Q: What are the starting sequences, and how does the binder sit?

Target, a DUF930 domain-containing protein from Hyphomicrobiales: MRRLACALALLLSSAPCSAADAGLAASLRRLEPETRFHQLCDIETMRRIQEEGGPLKPDRMVMDAIRPATATGDTLSGSGAAIRSGGKWYRLAFSCRATGDRMRVLALTYRVGAAIPQKDWESYGLWR

Starting nanobody: EVQLVESGGGLVQAGGSLRLSCVASGITLSEFLTAWYRQPPGNERDWVATILDTDLYYADSVKGRFTVSRDNAKNTLYLQMNSLEPEDTATYYCWDNQNNIWGQGTLVTVSS

The predicted pose of the binder on its target:
């Protein structure tokens, strides 16, 4: 187990308090709460997909490509989202529960589905 | 209840072949990302292969030797393993993204 040095967050990328994490937290605090909730859940969803160690390396997520996302209390969910990886868009469903200040994710599930045919990208607000 | 059950593991000589199966119940495999992972003795679990719709993905270490496929009528994911090497020795797991469910694993041992 690597030792975490949270006090040196600006110097260590493997710690919970890394410079990247601190920069993200500062950026999220500047956003209005609704926007912050969306950004937090987008970022965390893509991060978890990357951390699976599989082939998908998402670089963009759209929560409401096919259908709107819905916020109820502290949960933001969507069954018509999309993620972009390797020049393709894939269907995505997700459920993201966050703290009341919208700064941390408490629970997240997601399901990656089939590639979205390129003929449908424009109508879903997706791009190359 | 969602279950994934792997089978087809065993002892095989280097250069040999095995076909692993993962039978799913309670879900339909053809709709979602499914994958094979493996855990070598004393090591962390490693990704092996993924099927997502019609797209197939492989770890570099198995490309050209392993083939993932799916039989939708049997709701079964397969891993065909050819040209096996001792480094392929591991417990092989199938994984379903929809429910974040793993099977119990099937042991593959590649000798000499």
């Amino acid at each position: 187990m690597r030792r975490l040095a949270c006090a040196l967050a600006l110097l260590l990328s493997s710690a919970p308090c890394s410079a990247a994490d601190a920069g993200l937290a500062a950026s999220l605090r500047r956003l209005e709460p609704e926007t912050r909730f969306h950004q937090l859940c987008d970022i965390e969803t893509m991060r978890r997909i990357q951390e699976e160690g599989g082939p998908l390396k998402p670089d963009r997520m759209v929560m409401d490509a096919i259908r709107p996302a819905t916020a109820t209390g502290d949960t933001l969910s969507g069954s018509g989202a999309a993620i972009r990886s390797g020049g393709k868009w894939y269907r995505l469903a997700f459920s993201c529960r966050a703290t009341g200040d919208r700064m941390r994710v408490l629970a997240l599930t997601y399901r990656v589905g089939a590639a979205i045919p390129q003929k449908d990208w424009e109508s879903y607000g997706l791009w190359r | 209840e969602v279950q994934l059950v792997e089978s087809g593991g065993g002892l095989v000589q280097a250069g040999g072949s095995l076909r692993l199966s993962c039978v799913a119940s309670g879900i339909t495999l053809s709709e979602f990302l499914t994958a094979w992972y493996r855990q070598p003795p004393g090591n962390e679990r490693d990704w092996v292969a993924t099927i997502l719709d019609t797209d197939l993905y492989y770890a570099d270490s198995v490309k050209g030797r392993f083939t993932v496929s799916r039989d939708n009528a049997k709701n079964t994911l397969y891993l065909q393993m050819n040209s096996l090497e001792p480094e392929d020795t591991a417990t092989y797991y199938c994984w379903d993204n929809q429910n974040n469910i793993w099977g119990q694993g099937t042991l593959v041992t590649v000798s000499s």

A: All structures and outcomes here come from computation, not experiment. Numbering runs sequentially along each chain.

The nanobody's CDR1 and CDR3 meet a target strand: Phe32 and Gln98 lie against its Arg111, Leu33 and Asn97 hydrogen-bond to its Val112 backbone, and Asn97 touches its Tyr110. In CDR2, Leu52 nestles among the target's Leu56, Tyr90, Val112 and Gly113, while Asp55 forms a salt bridge with its Lys88. The binder's Trp47, Thr50 and Tyr57 surround the target's loop residue Pro55, and Tyr37 and Trp95 meet its helical Glu52.

Q: What does Tyr57→Gln do in CDR2?

A: It is predicted to weaken binding. Tyrosine rests on the target's Pro55 and hydrogen-bonds to its Tyr90, whereas the variant has no reliable placement. Glutamine can still hydrogen-bond, so the missing ring, a good partner for proline, may be the cause.

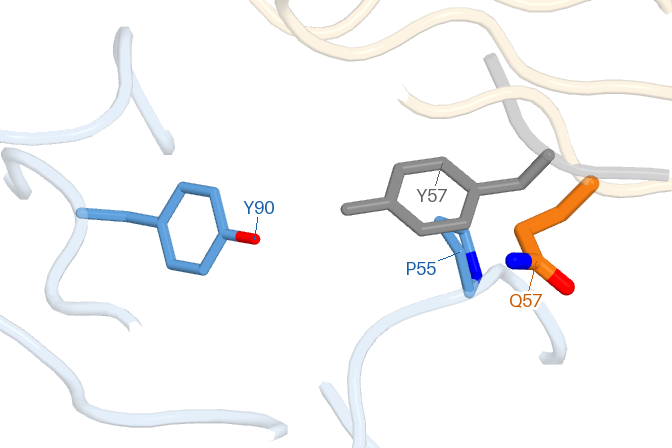
Tyr57→Gln near Pro55 and Tyr90, with the old side chain gray, the new one orange and target residues blue. Dashes in these pictures mark polar contacts in a single prediction; the description keeps to bonds found in a majority of the models.

Q: How does Asn97→Leu/Gln98→Trp fare in CDR3?

A: The pair is computed to be unfavorable, and its position on the target is uncertain. Leucine cannot make a side-chain hydrogen bond to the target's strand, and tryptophan adds bulk by its Arg111. Either could be responsible.

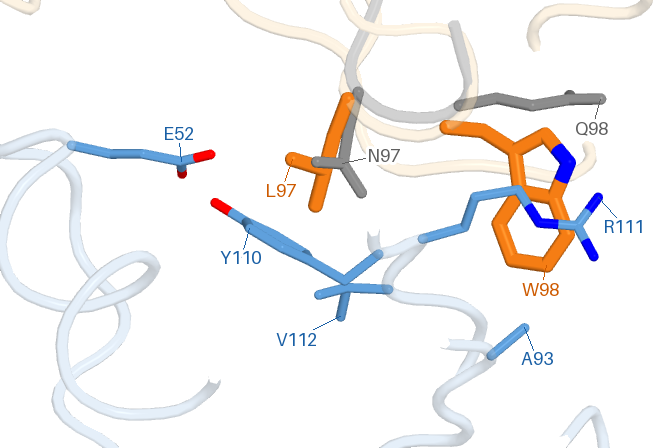
Asn97→Leu/Gln98→Trp laid onto the earlier pose, near target Glu52, Tyr110, Arg111 and Val112.

Q: And Leu52→Asn/Asn97→Val?

A: Weaker binding is predicted, with no dependable pose. A polar group replaces the leucine by the target's Tyr90 and Val112, while a nonpolar one replaces the asparagine that bonds to its backbone. Their effects cannot be separated here.

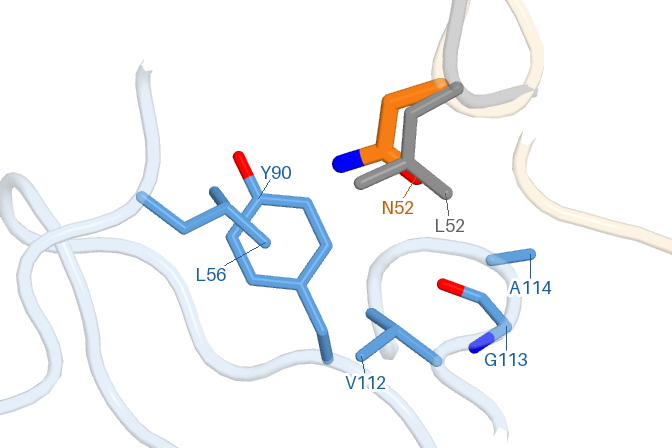
Leu52→Asn laid onto the earlier pose, near target Leu56, Tyr90, Val112 and Gly113.

Q: What about Gln98→Gly?

A: This is predicted to strengthen binding greatly, and it becomes the baseline. Glutamine lies against the target's Arg111, which glycine only grazes, so added contact there is not the explanation. Glycine may relieve crowding or let CDR3 bend more comfortably against the strand.

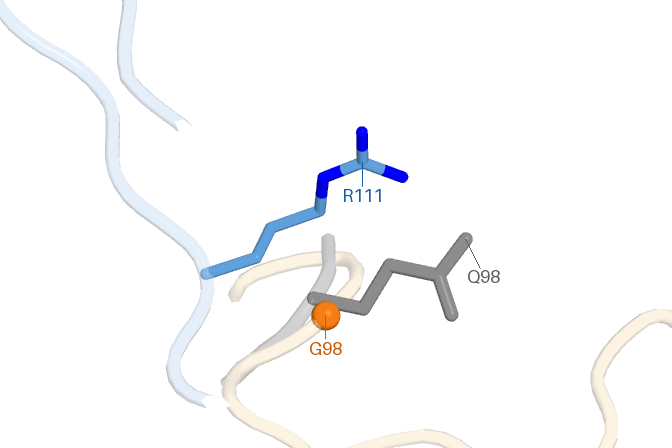
Gln98→Gly beside target Arg111.

Q: What happens with Gly98→Tyr?

A: It is computed to be highly unfavorable. An aromatic ring could in principle stack on the target's Arg111, but the variant finds no convincing pose. That fits a need for room or backbone flexibility at this position.

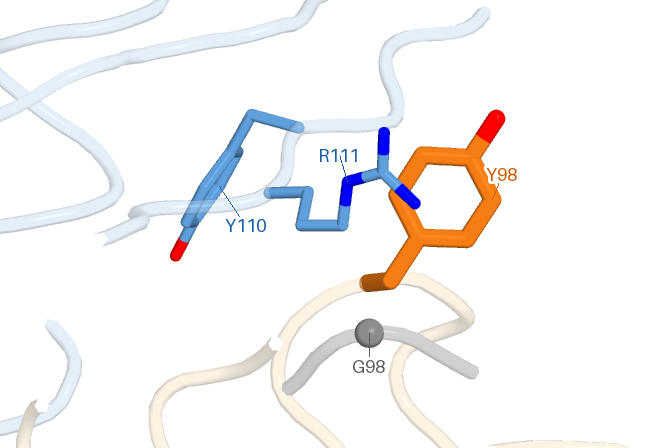
Gly98→Tyr near target Tyr110 and Arg111.

Q: How about Asp53→Val in CDR2?

A: The mutation is predicted to weaken binding. Aspartate and valine both touch the target's Ala114, so the contacts do not explain the decline. A nonpolar partner for that alanine is apparently no advantage in itself.

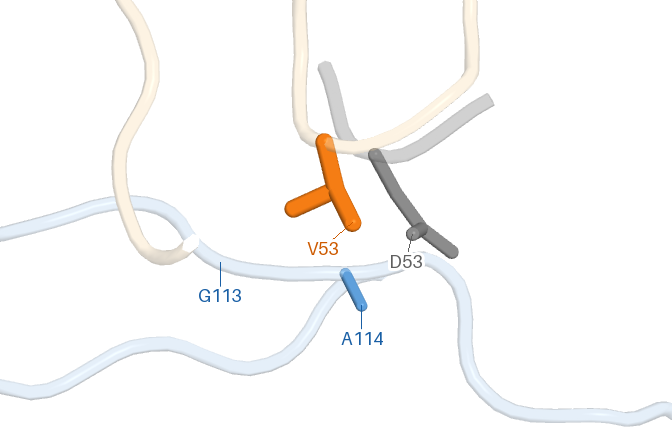
Asp53→Val beside target Gly113 and Ala114.

Q: And Asp53→Leu/Asp55→Asn?

A: Together they are predicted to weaken binding sharply, leaving the pose unresolved. Neutral asparagine cannot keep the salt bridge to the target's Lys88, and leucine puts a larger group by its Ala114. The lost charge is a plausible cause, though it is not isolated.

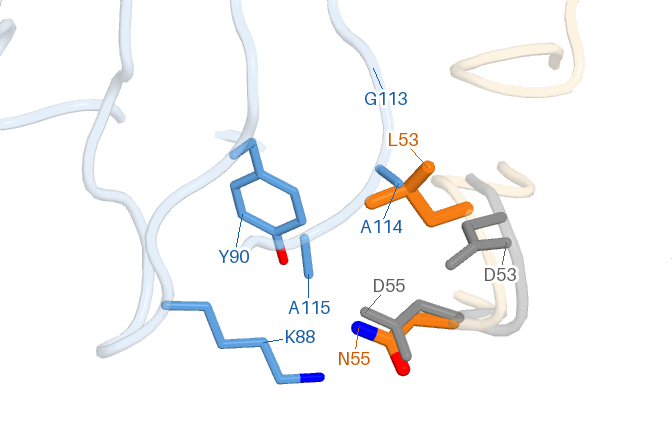
Asp53→Leu/Asp55→Asn laid onto the earlier pose, near target Lys88, Tyr90 and Ala114.

Q: What does Leu52→Asn do alone?

A: It is computed to be very unfavorable. Asparagine keeps touching the target's Tyr90 and hydrogen-bonds to its Gly113 backbone, but gives up leucine's packing on Val112 and Gly113. The binder's Asn97 also shifts from the target's Tyr110 toward Val112. The new bond seems a poor trade for a nonpolar fit.

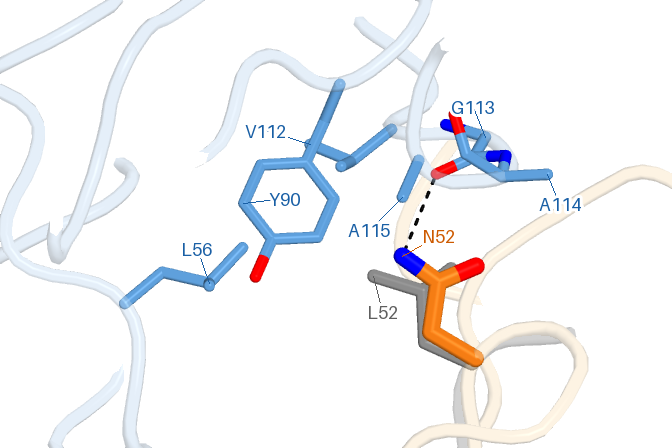
Leu52→Asn among target Tyr90, Val112 and Gly113.

Q: What comes of Gly98→Val?

A: Much weaker binding is predicted. Where glycine just brushes the target's Arg111, valine leaves the complex without a trustworthy arrangement. It is smaller than tyrosine, but its branched side chain restricts the backbone, again suggesting a need for space or flexibility.

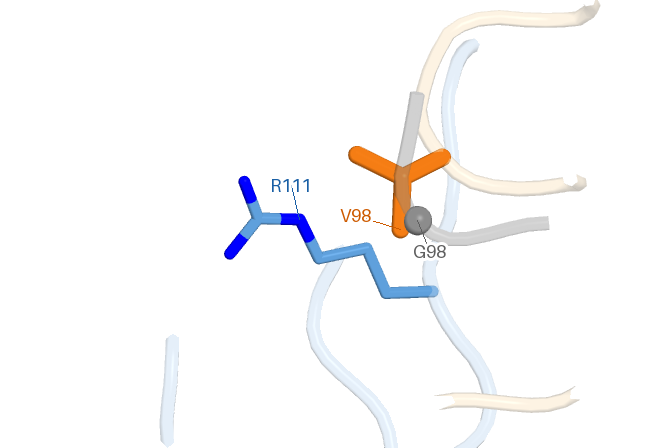
Gly98→Val beside target Arg111.

Q: And Asp55→Arg/Asn97→Asp?

A: The combination is computed to be strongly unfavorable, with no clear docking position. Arginine brings a positive charge toward the target's Lys88. Aspartate loses the donor group of asparagine, which in the baseline bonds to the backbone of the target's Tyr110 and Val112. Both changes could hurt.

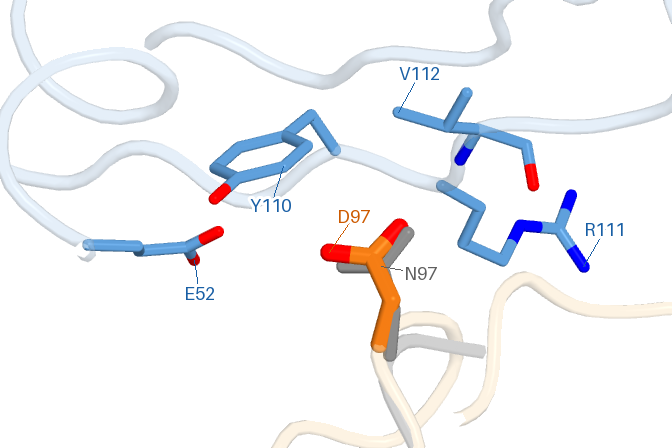
Asn97→Asp laid onto the earlier pose, near target Glu52, Tyr110 and Val112.

Q: How does Thr50→Asn fare in CDR2?

A: It is predicted to weaken binding substantially. Threonine sits against the target's Pro55, and the variant cannot be placed with confidence. Asparagine is more polar and lacks threonine's methyl group, so it probably suits the proline ring less well.

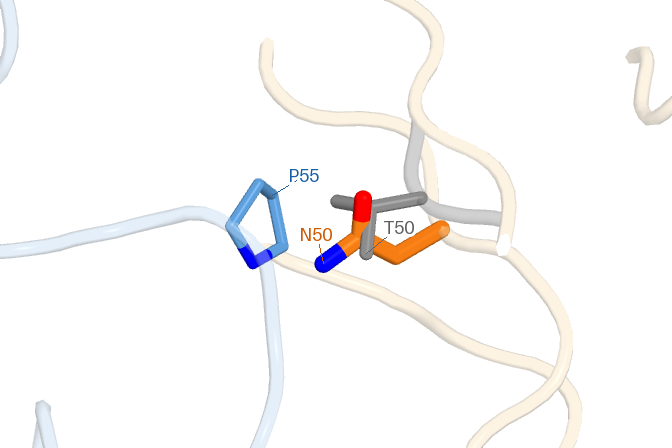
Thr50→Asn beside target Pro55.

Q: And Thr50→Ile?

A: This too is computed to be highly unfavorable. Isoleucine contacts the target's Gly53 instead of Pro55, and the binder's Trp47 loses its own contact with that glycine. With the asparagine result, this suggests threonine's compact shape matters more than hydrophobicity alone.

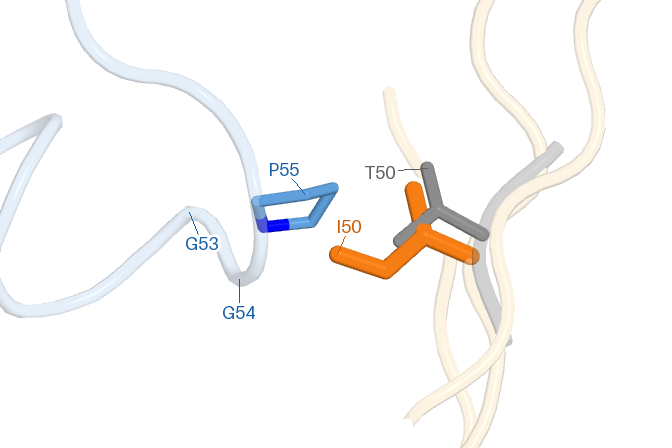
Thr50→Ile by target Gly53, Gly54 and Pro55.

Q: What about Asp55→Thr/Tyr57→Gln?

A: A large loss of binding is predicted, and the pose is undetermined. The pair removes both the charge facing the target's Lys88 and the ring on its Pro55. Tyr57→Gln is unfavorable alone in the starting design, but threonine's share is unknown.

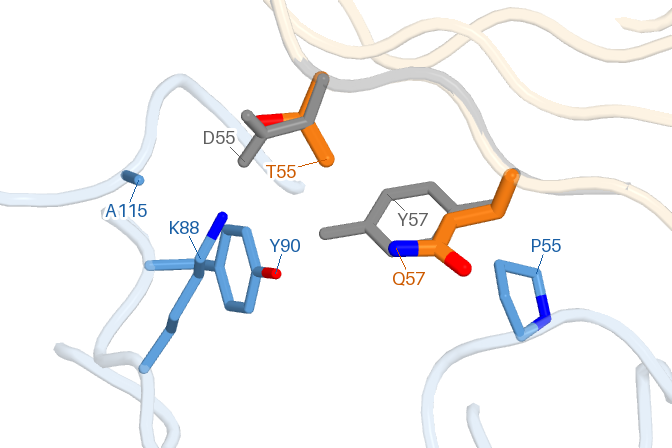
Asp55→Thr/Tyr57→Gln laid onto the earlier pose, near target Pro55, Lys88 and Tyr90.

Q: What does Phe32→Leu/Asp55→Ala do?

A: It is predicted to weaken binding. In CDR1, leucine meets the target's Gly113 and Ala114 rather than Arg111, while alanine drops the Lys88 salt bridge and finds no lasting partner. The binder's Leu33 loses its backbone bond to the target's Val112, Leu52 loses contact with that valine, and Tyr57 no longer bonds to the target's Tyr90. Either mutation could drive this loosening.

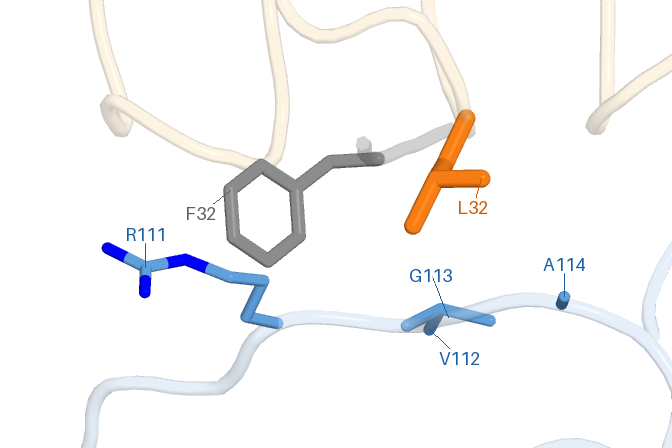
Phe32→Leu near target Arg111, Gly113 and Ala114.

Q: How about Leu52→Met?

A: Binding is predicted to be far weaker. Methionine touches the target's Leu56 and Tyr90 but lets go of Val112 and Gly113, and the binder's Asn97 loses its hold on the target's Tyr110. Both side chains are nonpolar, so leucine's branched shape probably matters.

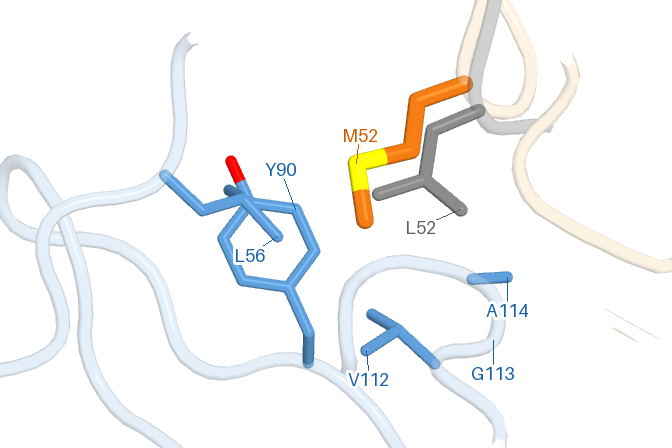
Leu52→Met among target Leu56, Tyr90, Val112 and Gly113.

Q: And Leu52→Trp?

A: Tryptophan is computed to be very unfavorable, and no credible pose emerges. Its double ring is probably too large for the space leucine fills between the target's Tyr90, Val112 and Gly113.

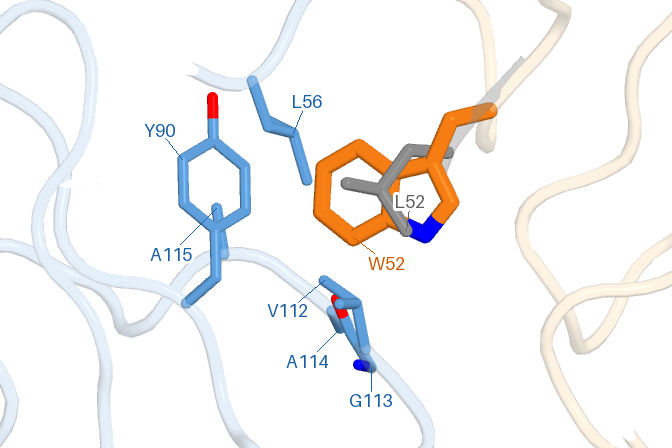
Leu52→Trp near target Tyr90, Val112 and Gly113.

Q: What happens with Asp53→Gly/Asn97→Gln?

A: The pair is predicted to strengthen binding and becomes the baseline. Glycine gives up steady contact with the target's Ala114. The longer glutamine keeps the bond to the target's Val112 backbone, though not to Tyr110's, packs against both residues, and reaches its Glu52 for packing and a hydrogen bond. The binder's Leu33 meanwhile loses its backbone bond and packing with that valine. Glutamine's reach may explain the gain, but neither mutation is tested alone.

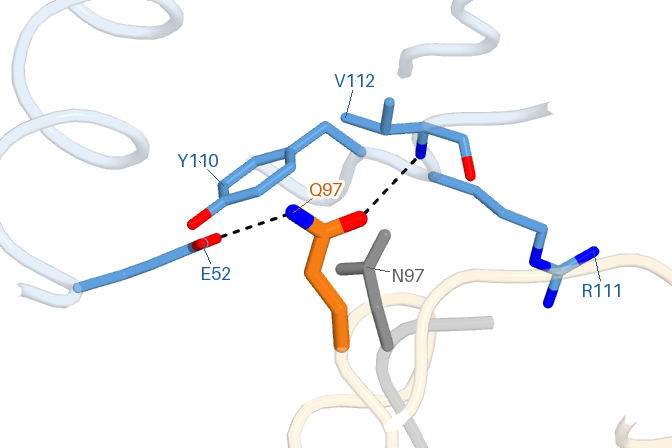
Asn97→Gln among target Glu52, Tyr110, Arg111 and Val112.

Q: What about Tyr57→Phe?

A: It is computed to be favorable and is carried into the baseline. Phenylalanine stays on the target's Pro55 while giving up the hydrogen bond to its Tyr90. Alongside Tyr57→Gln, this suggests the ring is what counts, though the contacts do not show why dropping the hydroxyl helps.

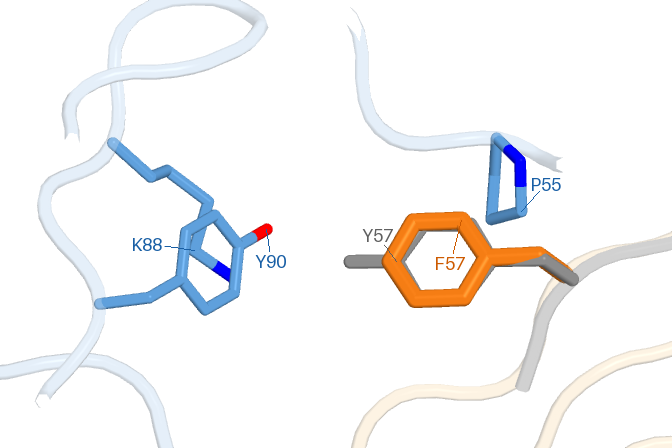
Tyr57→Phe near target Pro55, Lys88 and Tyr90.

Q: And Thr34→Leu/Gly53→Asp?

A: This variant is predicted to weaken binding. CDR1 position 34 has no persistent target contact either way, and aspartate restores packing on the target's Ala114. The binder's Phe32 moves from the target's Arg111 to Gly113 and Ala114, and Leu33 regains contact with its Val112, but Leu52 loses Val112 and Gly113. That last loss may be the cost, though it cannot be assigned to either mutation.

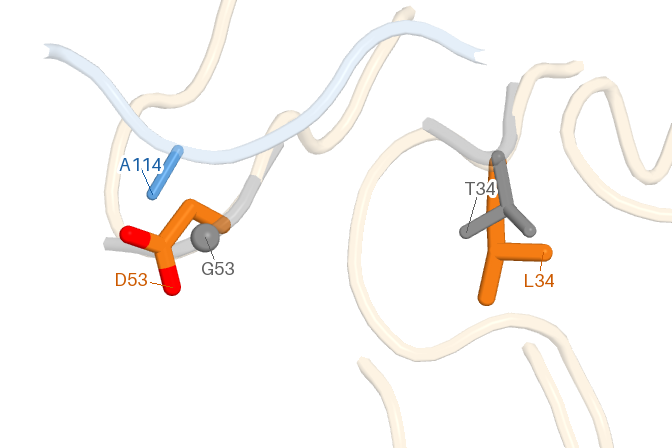
Thr34→Leu/Gly53→Asp, shown with target Ala114.

Q: Which design comes out best?

A: The one carrying Asp53→Gly/Tyr57→Phe/Asn97→Gln/Gln98→Gly. It is predicted to bind far more strongly than the start, with a confidently modelled interface.

Final nanobody: EVQLVESGGGLVQAGGSLRLSCVASGITLSEFLTAWYRQPPGNERDWVATILGTDLFYADSVKGRFTVSRDNAKNTLYLQMNSLEPEDTATYYCWDQGNNIWGQGTLVTVSS

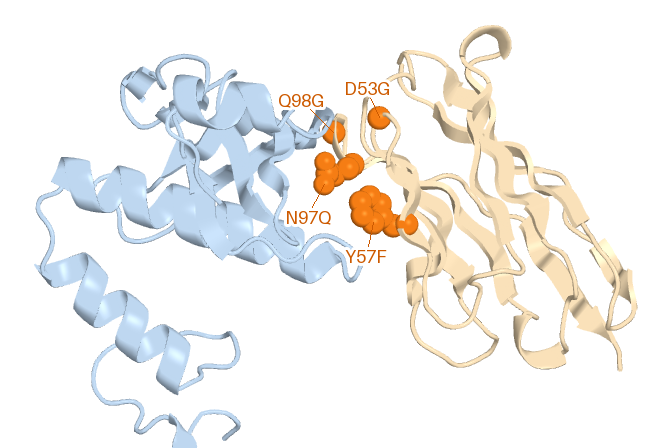
The whole final complex, with the target pale blue, the binder pale orange and side chains that differ from the start as orange spheres.

Q: What does this target want from a binder?

A: The predictions favor leucine at binder position 52, fitted against the target's Tyr90, Val112 and Gly113. Around the target's Pro55, they favor compact threonine at 50 and an aromatic ring at 57, preferably phenylalanine. In CDR3 they favor glycine at 98 and, on evidence from a paired change with glycine at 53, glutamine at 97, linking the target's Glu52 to its Val112 backbone.

Aspartate at 55, facing the target's Lys88, looks worth keeping, although it is only ever replaced alongside another mutation. The same caveat applies to the binder's Phe32 on the target's Arg111. The binder's Tyr37, Trp47 and Trp95 hold the target's Glu52-to-Pro55 stretch but are never varied.

The predictions argue against larger residues at 98, valine at 53, asparagine or isoleucine at 50, glutamine at 57, and polar, unbranched or bulky replacements at 52. Throughout, they appear to reward a matching shape more than added bulk or hydrogen bonds alone.